User: What surface does this minibinder cover on its target, an ACT domain-containing protein from Bacillota?

Target: MIMKQLSIFVENKQGRLAEITETLAKNSVDIRALSIADTTDYGILRLIVNKPEQALAALKEEAMTVSLTEVIAVAVPDHPGGLAGAVRILSDAGIGIEYMYAFVNPKKDTAFVILRVEDNTKAIDELKKANIQLMRDEDIYTM

Starting binder: SNEPEFEFSFRMGKENKEEQKKIIEKALKKLEKVTTVEGALKVLEELQKALKALGTSLVSYRLKKKMPDKRFINLVSGILKIILNMVSN

In silico complex, binder last:
Amino acid sequence: MIMKQLSIFVENKQGRLAEITETLAKNSVDIRALSIADTTDYGILRLIVNKPEQALAALKEEAMTVSLTEVIAVAVPDHPGGLAGAVRILSDAGIGIEYMYAFVNPKKDTAFVILRVEDNTKAIDELKKANIQLMRDEDIYTM
Amino acid sequence: SNEPEFEFSFRMGKENKEEQKKIIEKALKKLEKVTTVEGALKVLEELQKALKALGTSLVSYRLKKKMPDKRFINLVSGILKIILNMVSN
């Protein structure tokens, strides 16, 4: 239920993104999902991988700015009200969302949403009470 | 500014990896001929539609603020090369 995401600071340098994927491949780390948020000054690459601790170690050895971030994942209906419901539940419980990113499942009209929240345990409890489907690590790797 | 100018998300589908690879390679080839942000956004739109039609891959993206043409094209090129590597392994 709580997953470990790689969070990688990427300066605007050519080839940096390719170095990351090459390093992970050399260490037999499989990337299942990717999200990138790019700003004027830097980019943040967010990866869901099968071997997060090995990936962290390999990337740190290459002197990259990287950390593991705890995140949760939910499945919601793929329409505006679906995600809004989950966001409302967390807001009503006083749980801040630091960021989120989504993947749409084209076969099922559902969205798989990764959430970074400040209190994962409380968020899981509140989302379960509301019958929001929580995803496990293995669910990400099998979808 | 700390506000993202561009966001992109991709999840690789386990099925049809060769077709995913071909779709991404085609997008990279089209991007080589592109000189504007608008052209690069069209490449991303076509990529998203093709992967959605395949039924196994998930792509979403959003450009919130205009950025220089060359910077955006280089960013998209780097992203497409990463996801090509993902589906090729």

Expert: It covers the target's strand edge from L34 to D38, the neighbouring helix bearing L17 and T21, and a patch around F103. The binder's first strand pairs with that edge, and its third helix lies alongside. Every structure and outcome here comes from prediction rather than measurement.

User: Does the binder mutation F6H make the association less stable?

Expert: Yes, it is predicted to be far less stable. F6, in the first strand, shares a backbone hydrogen bond with target D38, while the mutant cannot be placed reliably. Histidine retains those backbone groups, so the hydrophobic ring may support the pairing indirectly.

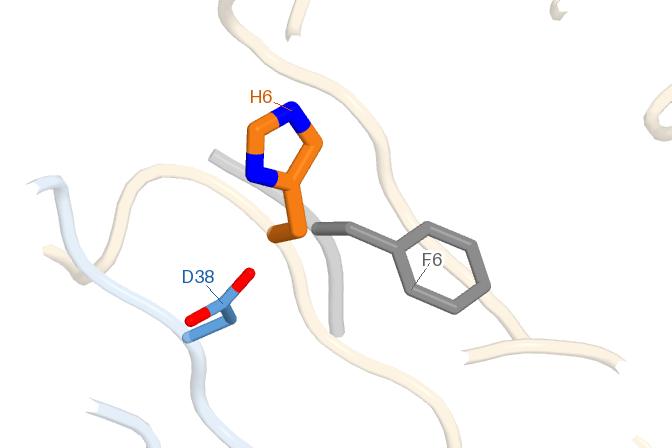
F6H beside target D38, with the old side chain gray, the new one orange and target residues blue. Each close-up shows one of several predicted models, with close polar atoms joined by dashes; the text counts only contacts that most of the models share.

User: Does L75P raise, lower or preserve binding?

Expert: It roughly preserves predicted binding, so the start remains the incumbent, the best design so far. In the third helix, leucine rests against target D38, whereas proline only grazes target L17. Binder R11 gains a hydrogen bond to target I140's backbone. Proline usually disrupts helices, making this tolerance surprising.

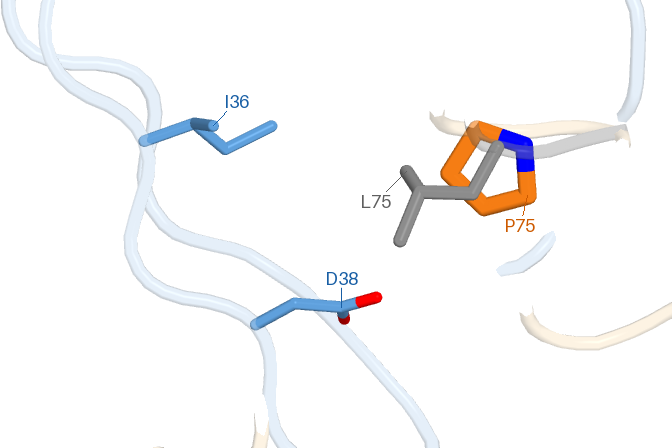
L75P with target I36 and D38.

User: How does R11E stack up against the incumbent?

Expert: Far behind in predicted binding. R11, in the first strand, lies against target F103 and M143 and hydrogen-bonds to the latter's backbone. The mutant has no dependable pose. Glutamate's side chain cannot donate that bond, and its charge probably suits this greasy patch poorly.

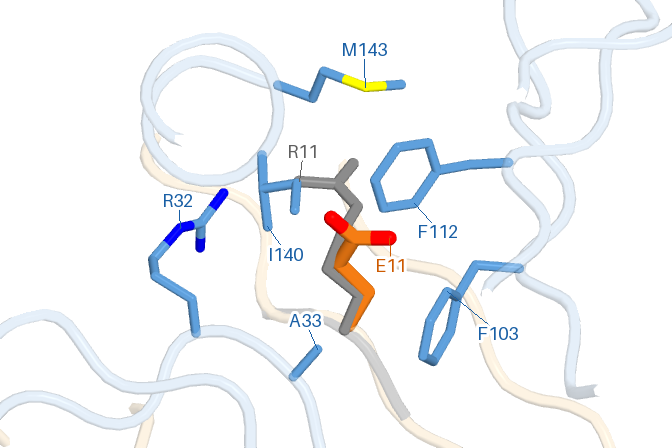
R11E laid onto the earlier pose, near target F103, I140 and M143.

User: Does E5P destabilize the association?

Expert: Yes, modelled stability falls. E5 pairs its backbone with target D38, touches T39 and hydrogen-bonds to T40. The mutant's placement is uncertain, but proline lacks an amide hydrogen and plausibly disturbs the first strand's pairing.

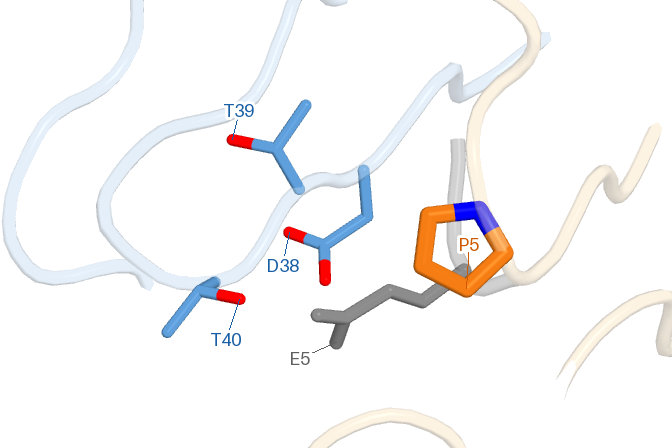
E5P with target D38, T39 and T40.

User: Do F8I and F10Y together raise, lower or preserve binding?

Expert: They lower predicted binding. Binder F8 and F10 pair through their backbones with target I36 and L34 respectively, and F8 also leans on L34. No trustworthy arrangement emerges for the mutant, and this pair alone cannot show which mutation is responsible.

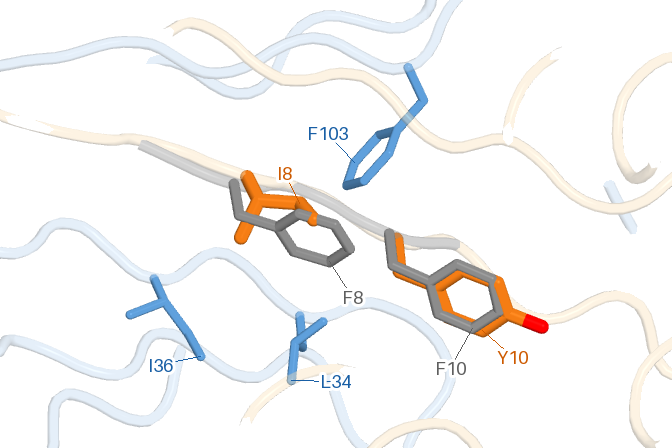
F8I and F10Y with target L34, I36 and F103.

User: How does L58S with N85Y compare with the incumbent?

Expert: Ahead in predicted binding, and both mutations carry forward. In the third helix, N85 contacts target T21; tyrosine also reaches A25 and I31 and hydrogen-bonds to V29's backbone. In the second strand, S58 gives up most of leucine's contact with target F103 through P106. The tyrosine's reach may outweigh that loss, though neither mutation is tested alone.

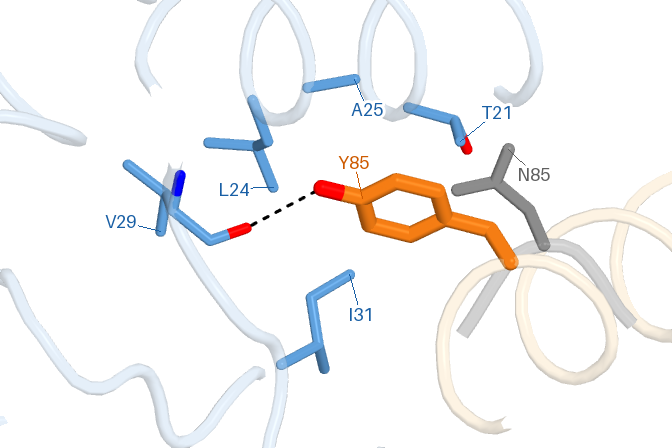
N85Y with target T21, A25, V29 and I31.

User: Does N89D make the association less stable?

Expert: No, computed stability is about the same, and the incumbent stays. The binder's terminal asparagine only brushes target D30, and aspartate makes no lasting contact, so little seems at stake.

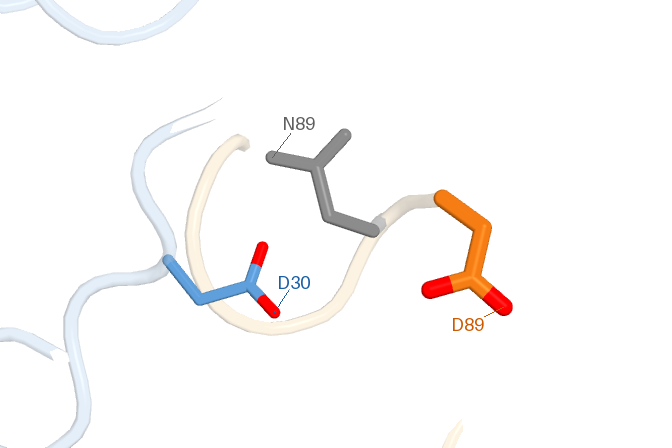
N89D beside target D30.

User: What does L75Y do to binding?

Expert: It lowers predicted binding. Tyrosine keeps leucine's contact with target D38 and adds L17 and I36, so lost contact is no explanation. Since proline is tolerated here, the bulky ring may crowd the site.

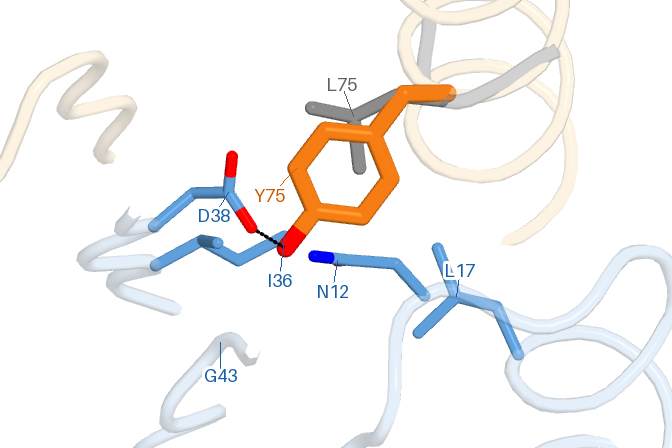
L75Y with target L17, I36 and D38.

User: Where does F8L with F10E stand against the incumbent?

Expert: Behind it, by prediction. Both backbone bonds survive, but L8 loses the ring's contact with target L34, which E10 now touches. Binder E5 also loses its bond to target T40's backbone, and new contacts with target A37, I140 and Y141 apparently fail to compensate. At least one of the rings seems useful.

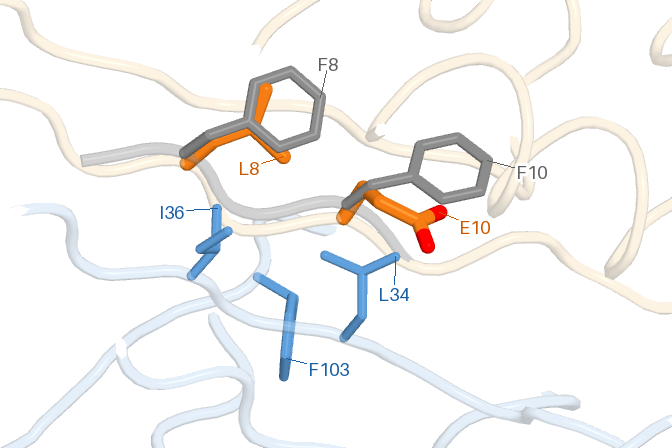
F8L and F10E with target L34, I36 and F103.

User: Does G55M destabilize the association?

Expert: No, it is predicted to become more stable, and M55 joins the incumbent. The loop glycine scarcely reaches target P106 and K107, whereas methionine settles against P106, plausibly burying its nonpolar ring.

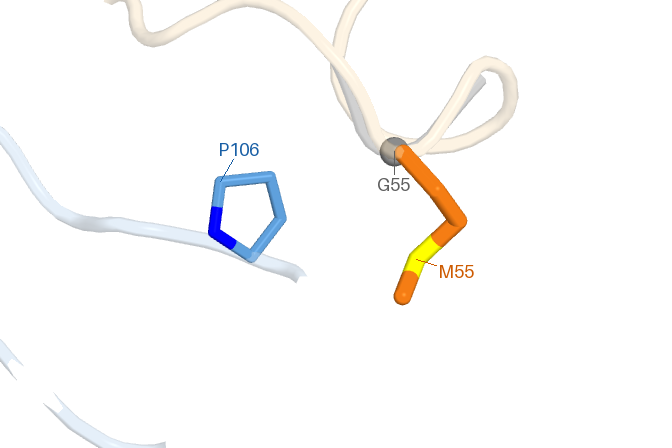
G55M beside target P106.

User: Does R11M raise, lower or preserve binding?

Expert: It raises predicted binding and is kept. Methionine gives up arginine's contact with target I140 and hydrogen bond to M143, but still touches F103 and M143 and adds R32, A33 and F112. Binder K14 and S58 gain packing against target M143 and F103 respectively. A flexible, uncharged chain seems to suit this largely hydrophobic patch better than either charge.

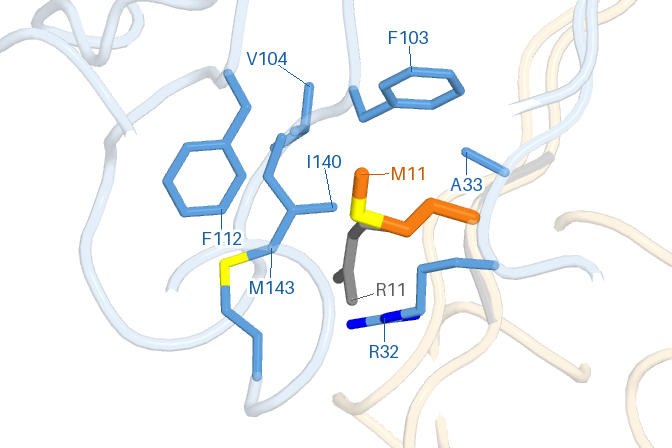
R11M with target R32, A33, F103, F112 and M143.

User: How does E7M with S9E stack up?

Expert: Roughly level in the predictions, so neither is kept. Binder position 7 skims target I36 either way, while position 9 trades target F103 for S35 and Y101. Binder S58 gains packing with target V104. These shifts bring no evident net benefit.

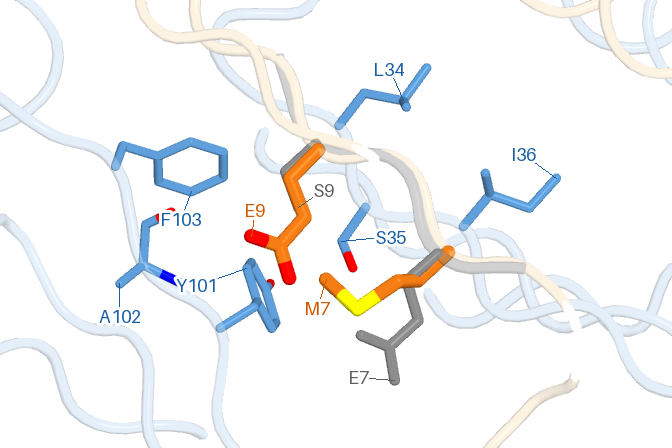
E7M and S9E with target S35, I36, Y101 and F103.

User: Does I83S make the association less stable?

Expert: No, modelled stability is about the same, and the incumbent stands. I83, in the third helix, hardly meets target L34, and serine has no persistent contact. Elsewhere, binder Y85 gains packing with target V29, while binder M86 loses target R32.

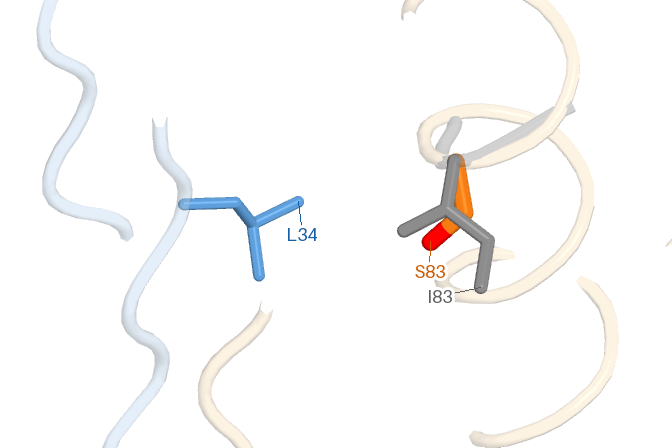
I83S beside target L34.

User: And what does I83L do to binding?

Expert: It preserves predicted binding and is not adopted. Leucine grazes target L34 just as isoleucine does. Together with serine, this suggests a peripheral position.

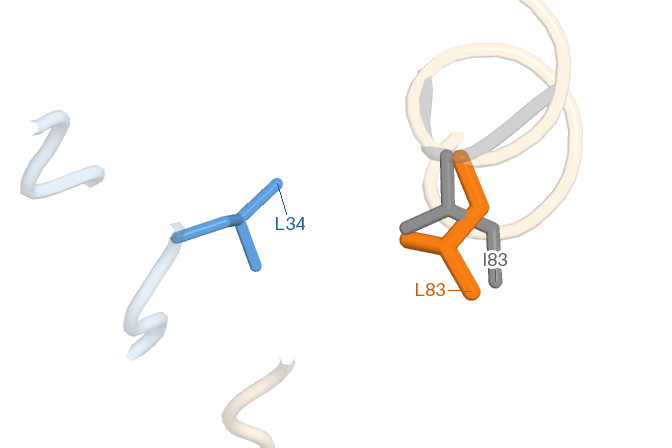
I83L beside target L34.

User: How does M11L with Y85L compare with the incumbent?

Expert: Far behind in computed binding. L11 keeps most of methionine's partners but loses target A33. L85 retains only target T21, losing A25, I31 and the bond to V29. Binder K14, M55 and S58 lose packing too. The contacts point more toward position 85, but the two effects are not separated.

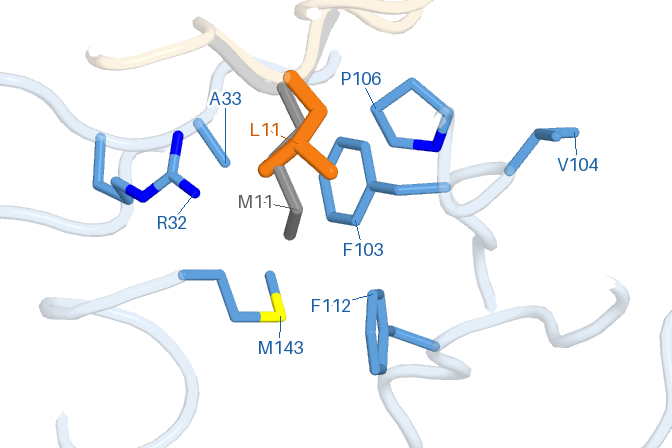
M11L with target R32, A33, F103, F112 and M143.

User: Do P4A and T56F destabilize the association?

Expert: Yes, predicted stability drops. Both sit in binder loops. A4 loosens proline's contact with target A37, while F56 spreads across target residues including F103, F112 and M143, where threonine merely brushes P106. Despite further gains nearby, binder E5 loses packing with target T39 and T40, and binder M11 with target R32. Either mutation might shift the first strand.

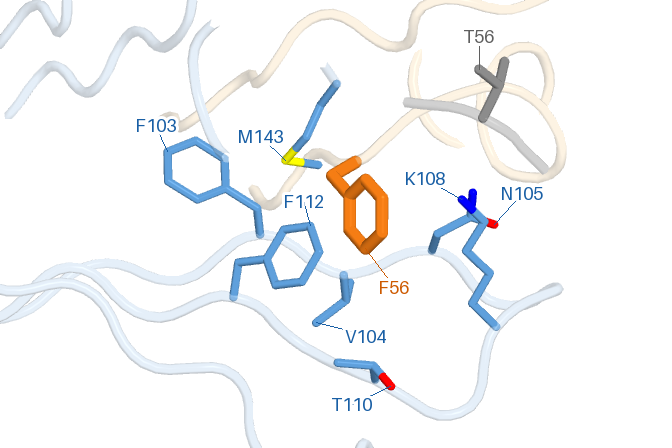
T56F, with the old binder laid onto the new pose, near target F103, F112 and M143.

User: Does F10Y alone raise, lower or preserve binding?

Expert: It preserves predicted binding, leaving the incumbent in place. The backbone bond to target L34 persists. This suggests F8I is the costly half of the earlier pair, although the surrounding design now differs.

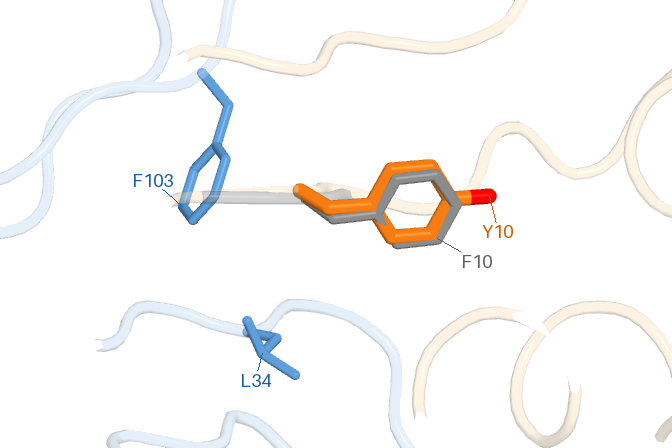
F10Y with target L34 and F103.

User: How does E15D with I82M stack up?

Expert: Roughly level by prediction, and neither carries forward. In its loop, D15 maintains glutamate's salt bridge to target K107. In the third helix, M82 keeps target L17 and L34 and adds I20, I31 and L45. The contacts do not explain why that brings no gain.

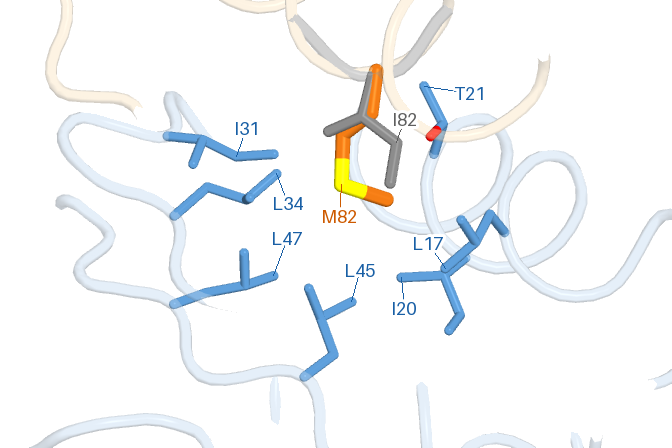
I82M with target L17, I20, I31, L34 and L45.

User: Which design is best overall?

Expert: The one carrying R11M, G55M, L58S and N85Y, which is predicted to bind far better than the start and has a confidently modelled interface.

Final binder: SNEPEFEFSFMMGKENKEEQKKIIEKALKKLEKVTTVEGALKVLEELQKALKALMTSSVSYRLKKKMPDKRFINLVSGILKIILYMVSN

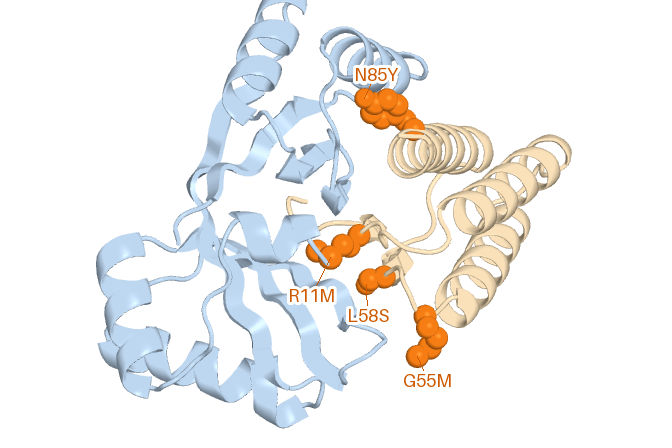
The final complex, target pale blue and binder pale orange, with side chains that differ from the start as orange spheres.

User: What does this target want from a binder?

Expert: The predictions favor a strand paired with target L34, I36 and D38, with phenylalanine at binder positions 6 and 8 and either phenylalanine or tyrosine at 10. They favor methionine at 11 against target F103 and F112, and at 55 against target P106. On the helix, they favor Y85, introduced alongside S58, reaching target A25, V29 and I31. Binder I79, I82 and M86 supply hydrophobic contact, while E15 and R71 form salt bridges with target K107 and D38.

They disfavor proline at binder position 5, histidine at 6, glutamate at 11, tyrosine at 75 and, less certainly, aliphatic replacements at 8 and 85. Positions 83 and 89 tolerate the changes tried, and touching more of the target does not by itself improve predicted binding.